# A nanobody against cytochrome c

Target, cytochrome c from Mesorhizobium soli: MFVLLAAAFPACILAAQERPNGQEEFRTYCASCHGISGRGNGIMAELLVKKPADLTVLAKNNGGRFPQDKVIATIDGRVEVAGHGAREMPVWGKIFRSDHEATNSAVSAEDRILALAYYIRSIQQR

Starting nanobody: QVQLQESGGGLVQAGGSLRLTCALSERILSFISMGWFRQPPGKEREFVASLFWPLNLAHYTDSVKGRFTISRDNAENTLYLQMNSLKTEDTAVYYCAASRKPAFFYAEDYDYWGQGTQVTVSS

Computed backbone of the complex, before any changes:
Amino acid sequence: MFVLLAAAFPACILAAQERPNGQEEFRTYCASCHGISGRGNGIMAELLVKKPADLTVLAKNNGGRFPQDKVIATIDGRVEVAGHGAREMPVWGKIFRSDHEATNSAVSAEDRILALAYYIRSIQQR
Amino acid sequence: QVQLQESGGGLVQAGGSLRLTCALSERILSFISMGWFRQPPGKEREFVASLFWPLNLAHYTDSVKGRFTISRDNAENTLYLQMNSLKTEDTAVYYCAASRKPAFFYAEDYDYWGQGTQVTVSS
């Protein structure tokens, strides 16, 4: 009488690598003010002192070149948004770093900022 | 587990005041949006007030502007709703809500909810 022992292979420990989806991050954190399409027409736009920027024309307004380093710095909060003295955009760098530490997330604040910047580049008008 | 616990409800005469308290089991700074909603008798739950903390931006439904104030105490891990000049139409179960993401007017954008506290305003 043969007893077949099935060898149970240990499941590989997969390091869950969570890559941020820039479109999803934008929908979650930006669209309330900038709008789903990024045109500055989000549901909160009328409640802000200054209208949120139309993010689809950044390249057009910069000689056809997307200003990636400035966009990253602006999301991070290292560069003031136009409108001297009053900040009407969250300092996302600090918020994302605080969220990373509080939730012990595998996704860094810098990865989230970069994913947002790439998404904003993808929605530029021709 | 994130837990939100409301208190401070009760029976009050019209023109009176109540202060609702929402105690959080985690640091309040972990939630970038918090809000108060209410469910009047026989009606659907409706927005009352929200606080988007990164900009210290408070917003109120029109019927409560100037009478209600949303605020927080970070050291006590507590959100408040100060309700002044109460009216019979303010009678409802009041709910505290929180989100780790931007949330404002829509209940479905809030991930964490309290059990509610009854506010009854008599004429």

Numbering runs sequentially along each chain, without an antibody scheme. The site combined helices and loops. The nanobody's CDR2 lay against target L47, E88, P90 and I95, while CDR3 covered target T28, Y29, S32, I43 and M44. All structures and binding effects here are predictions and may be mistaken. Each candidate was compared with the parent, the best design up to that point.

## The CDR2 and CDR3 contacts

The first substitution, P54H, replaced a proline resting on target P90 and I95. The candidate ranked far worse and had no reliable pose. Proline's compact ring may both shape CDR2 and fit this nonpolar patch.

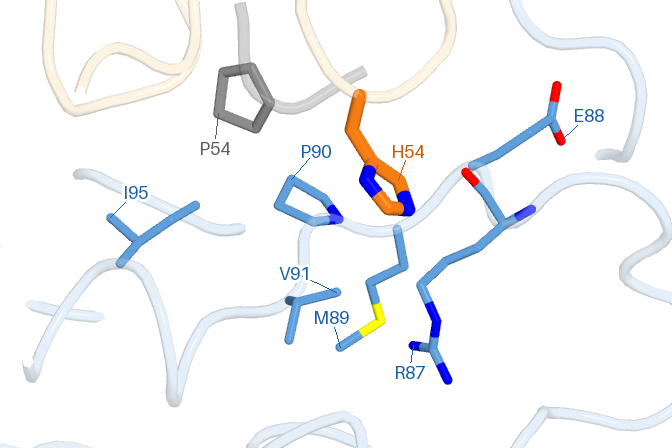
P54H near target P90 and I95, with the old side chain gray, the new one orange and target residues blue. Dashes in these pictures mark polar contacts in a single prediction; some don't hold up in repeat predictions, and the text doesn't count them.

F105Q removed a ring that packed against target I43 and M44. Predicted binding improved, making this the parent. Glutamine only grazed those residues, but binder L57 gained target L47 and L48. Losing the ring may have let CDR2 settle closer.

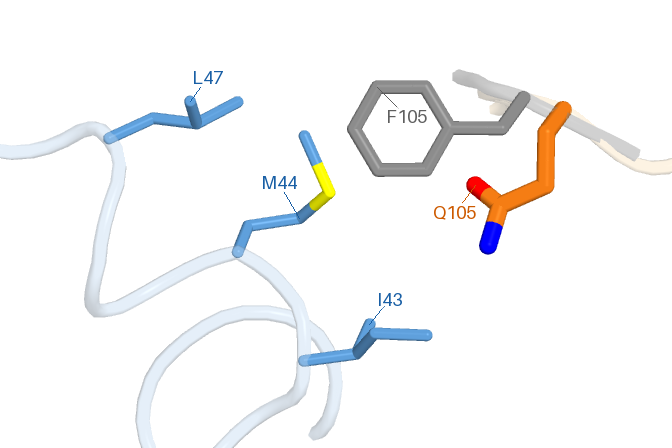
F105Q beside target I43, M44 and L47.

P102V changed the proline lying against target Y29. Predicted affinity decreased sharply, and no pose was convincing. Valine is similar in size but lacks the backbone restraint that probably helps organize CDR3.

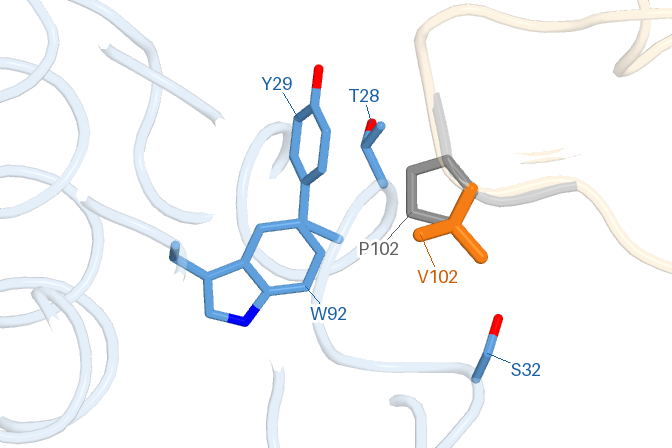
P102V laid onto the parent's pose, near target T28 and Y29.

## CDR1 and its neighboring loops

In S33F+L55I, the serine had no stable target contact, while the leucine lay along target E88, M89 and P90. This candidate ranked much lower. The pose shifted: F33 occupied target S32 and M44, binder F104 lost S32, and I55 lacked M89. The added ring may have competed with CDR3, though its effect was not isolated.

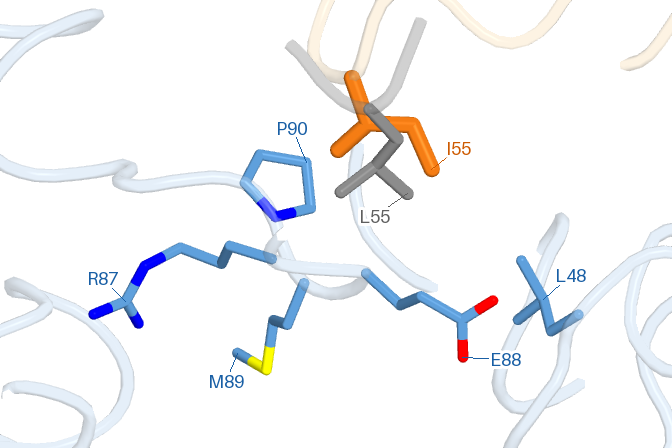
L55I beside target E88, M89 and P90.

I32T+P102I+Y106F altered the contact with target Y29 at position 102, along with glancing contacts from I32 to target W92 and I95 and from Y106 to target I43. Predicted binding was greatly reduced, with no dependable pose. Losing the proline was a plausible cause, but the other substitutions could have contributed.

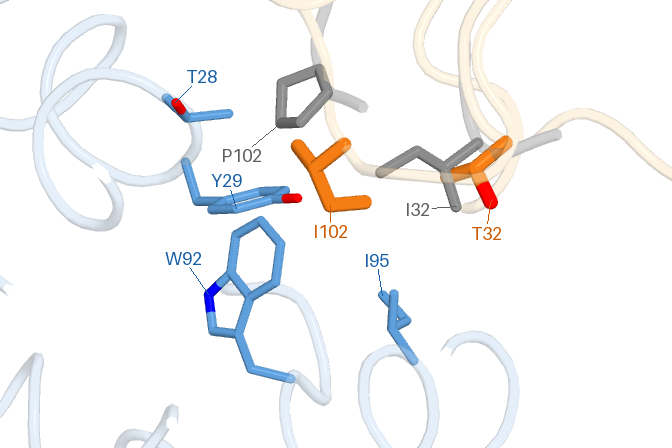
P102I and I32T near target Y29, W92 and I95.

## CDR3 and the helix at target Y29

R100S+P102N replaced an arginine without a steady partner and, again, the proline on target Y29. The pair ranked far worse and could not be placed confidently. Polar asparagine would probably supply neither proline's rigidity nor its nonpolar face.

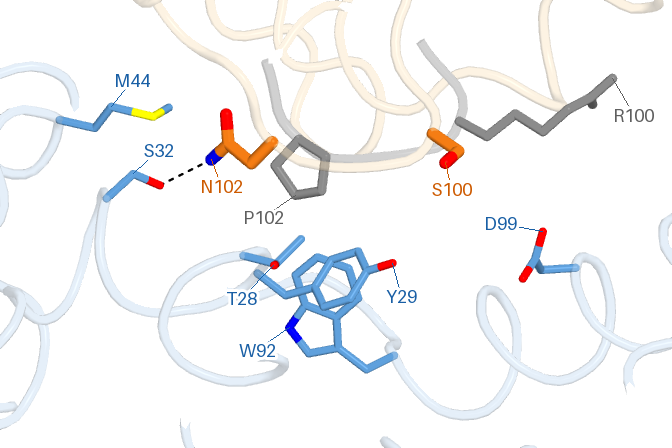
P102N and R100S near target Y29, W92 and D99.

K101R kept the positive charge of a side chain resting on target T28. Predicted affinity decreased. Arginine reached target Y29 as well, and binder I32 gained W92, but binder L57 lost L48. The broader side chain may have traded packing at one end of the site for packing at the other.

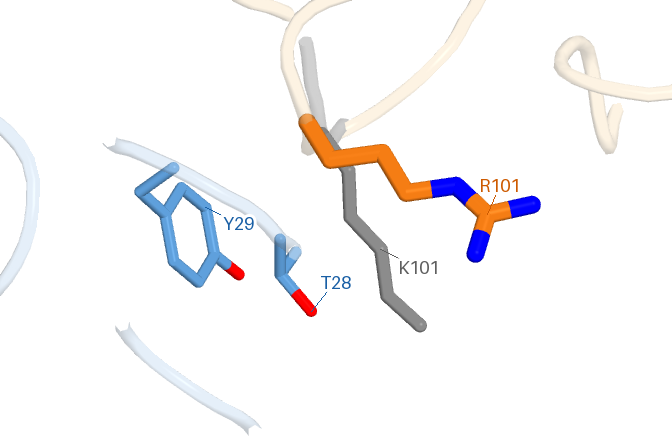
K101R beside target T28 and Y29.

## The nonpolar surface and the loops above it

P54D+L57I+F104R changed three packing residues, which touched target P90 and I95, L47 and L48, and S32 and M44, respectively. The candidate ranked much lower, without a credible pose. Two new charges on largely nonpolar surfaces would be costly to bury, although no single substitution could be blamed.

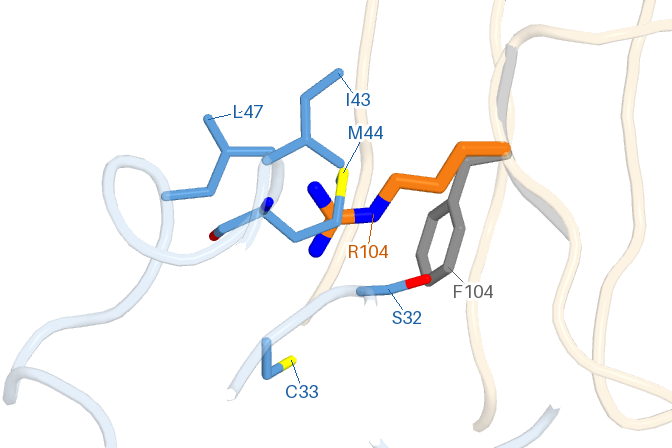
F104R laid onto the parent's pose, near target S32 and M44.

F31H+L55I paired a position that made no consistent contact with the leucine on target E88, M89 and P90. It ranked better and became the parent. H31 remained free of the target, and I55 kept the same three partners. The contacts did not explain the gain or show which substitution supplied it.

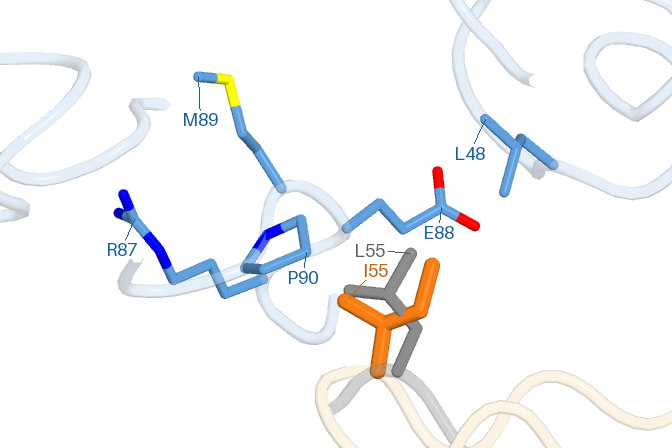
L55I against target E88, M89 and P90.

I28T changed a CDR1 residue with no steady hold on the target. Predicted binding was strongly reduced. The threonine made no stable contact either, yet the pose moved: binder F52 left target P90 and W92 for S32 and M44, and I55 lost M89. The effect was presumably indirect, perhaps through the shape of CDR1.

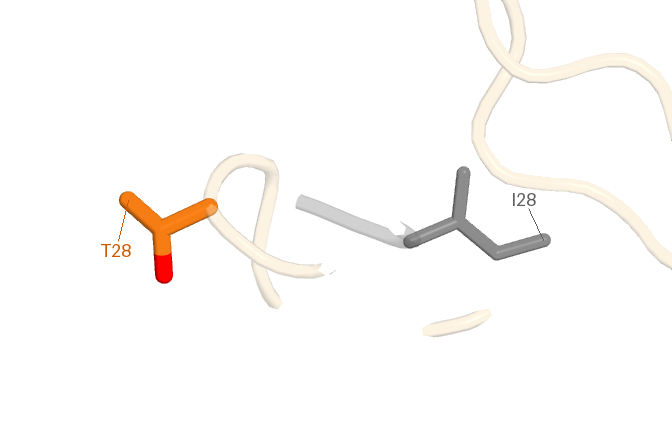
I28T, with the old binder laid onto the new pose and no target residue close enough to draw.

I28T+W53V+F104W combined that substitution with changes to W53, which also lacked a steady partner, and F104, which lay on target S32 and M44. Predicted affinity increased, and all three were carried forward. W104 kept the packing and added a hydrogen bond to target S32, something tryptophan's ring NH can offer and phenylalanine cannot. Binder T28 and V53 made no lasting contacts. The bond was a plausible source of the gain, and the effect of I28T evidently depended on its companions.

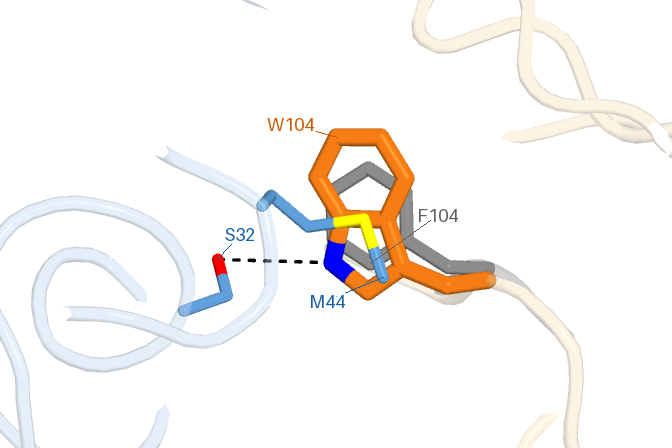
F104W beside target S32 and M44.

## Binder positions 54 and 101 to 105

P102V+Q105V replaced the proline, now on target T28 and Y29, and the glutamine brushing target I43 and M44. The candidate ranked lower. V102 kept only Y29, V105 had no steady partner, and W104 lost both its packing and its bond to target S32. CDR1 gained contacts, including a hydrogen bond from S30 to target D99, but these apparently could not compensate.

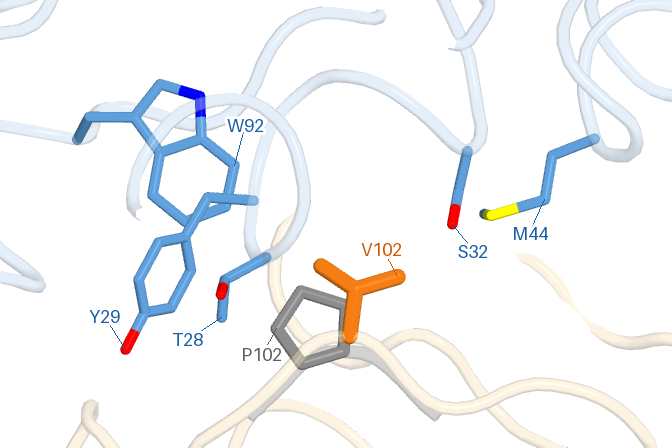
P102V near target T28, Y29 and W92.

P54S+K101R altered the contacts with target P90 and I95 in CDR2 and with target T28 in CDR3. Predicted binding was greatly reduced, and the pose was uncertain. Arginine alone had cost less in an earlier parent, which cast suspicion on the serine.

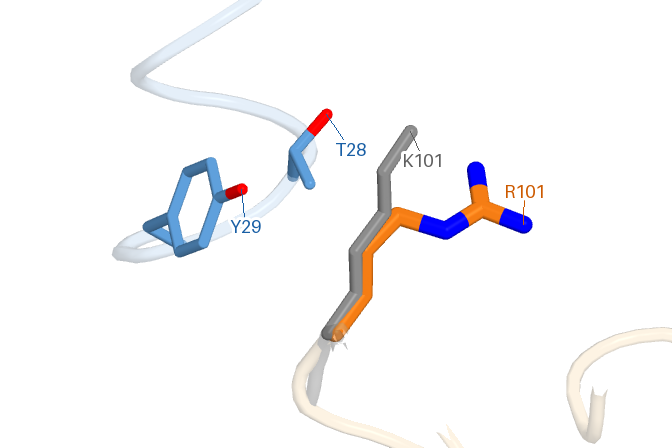
K101R laid onto the parent's pose, near target T28 and Y29.

A58T+P102V+W104F changed an alanine skimming target L47, the proline on target T28 and Y29, and the tryptophan bonded to target S32. It ranked worse. T58 still skimmed L47, V102 touched Y29 and W92, and F104 packed on S32 and M44 without the bond. Binder R100 formed a salt bridge with target D99, which seemingly did not offset losing the proline and the hydrogen bond.

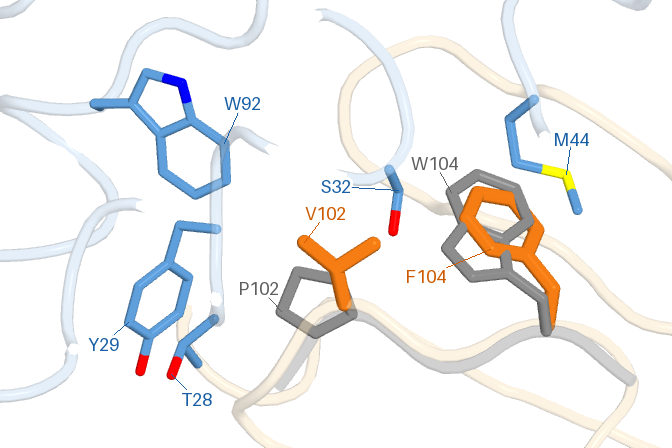
P102V and W104F near target Y29, S32, M44 and W92.

P54S by itself replaced the ring on target P90 and I95. Predicted affinity decreased steeply, and no trustworthy pose emerged. Serine was therefore enough to cause a large loss. Since both small serine and larger histidine had fared poorly, bulk alone was an unlikely explanation.

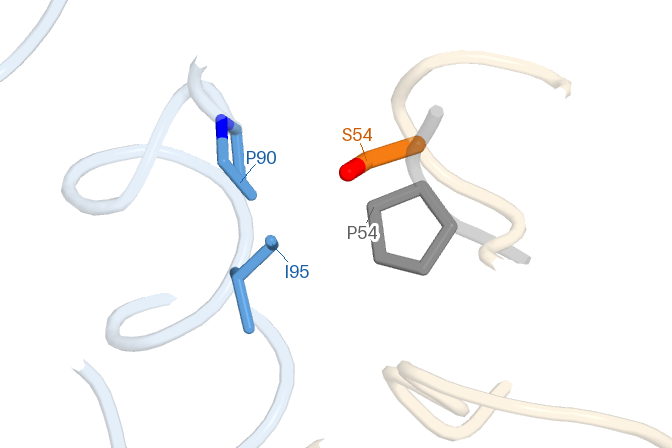
P54S beside target P90 and I95.

## The patches at target W92, L47 and S32

I32L+P54A+L57A changed the residues on target W92, on P90 and I95, and on L47 and L48, respectively. The candidate ranked far lower. L32 touched I95 instead, A54 retained only P90, and A57 had no steady contact. The two alanines probably left too little nonpolar surface covered.

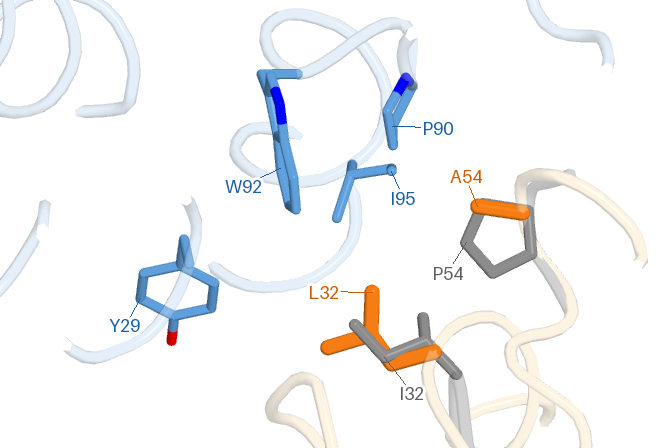
P54A and I32L near target P90, W92 and I95.

W104A removed the ring that packed on target S32 and M44 and hydrogen-bonded to S32. Predicted binding was much reduced. Alanine only brushed M44 and L47, while binder F52 lost target W92 and L57 lost L48. Binder L29 gained target D99 and T103, and S30 made a backbone hydrogen bond to D99. Even so, the size of the loss suggested that the large ring anchored the wider interface.

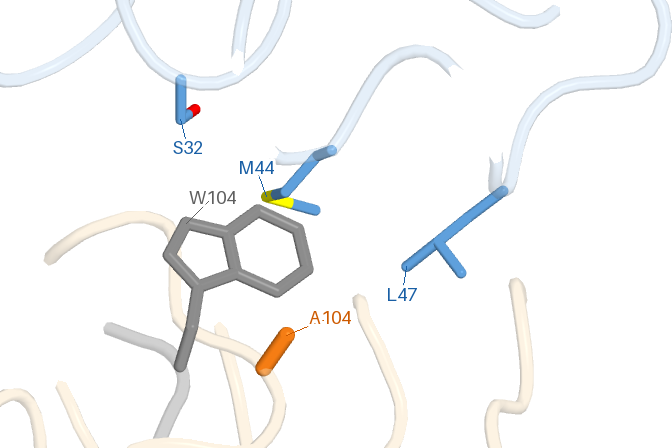
W104A near target S32, M44 and L47.

S33A+W104A removed the same ring along with the hydroxyl of a serine that had no regular target partner. This too ranked far worse than the parent. The contacts changed as they had with W104A alone, and A33 added none, so the missing tryptophan likely accounted for the result.

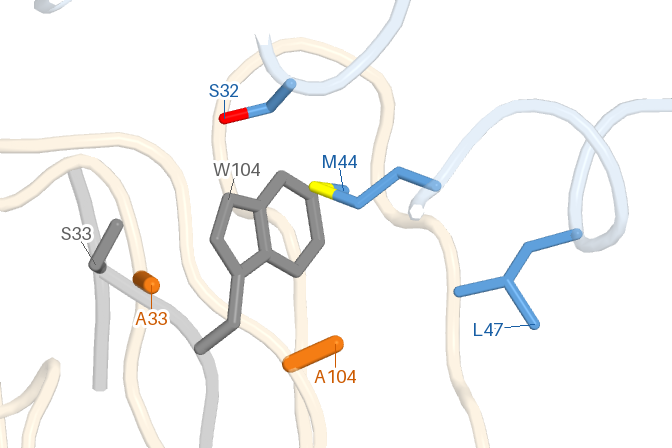
W104A and S33A near target S32, M44 and L47.

## The whole interface

The best design carried I28T+F31H+W53V+L55I+F104W+F105Q. It ranked far better than the start, and its predicted interface was moderately confident.

Final nanobody: QVQLQESGGGLVQAGGSLRLTCALSERTLSHISMGWFRQPPGKEREFVASLFVPINLAHYTDSVKGRFTISRDNAENTLYLQMNSLKTEDTAVYYCAASRKPAWQYAEDYDYWGQGTQVTVSS

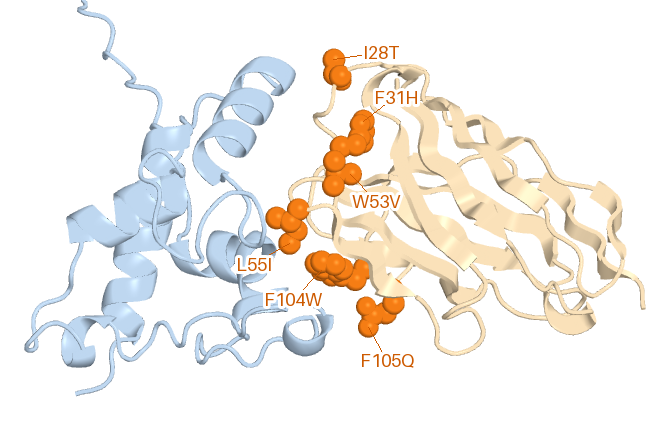
The final complex, with the target pale blue, the binder pale orange and side chains that differ from the start as orange spheres.

The predictions favored mostly nonpolar packing with one well-placed hydrogen bond. At binder position 104, they favored a large aromatic ring on target S32 and M44, with tryptophan also bonding to S32. They favored prolines at 54, on target P90 and I95, and at 102, on target T28 and Y29: every candidate that replaced either ranked lower. Lysine was preferred to arginine at 101, and glutamine to phenylalanine at 105.

The remaining contacts, whose individual roles were not isolated, came from binder I32 on target W92, F52 on P90 and W92, I55 on E88 to P90, L57 on L47 and L48, and H59 on M44 and L47. The predictions argued against shrinking the ring at 104 and, less directly, against bulk at 33, charges on the nonpolar patches, or trading central packing for contacts with target D99.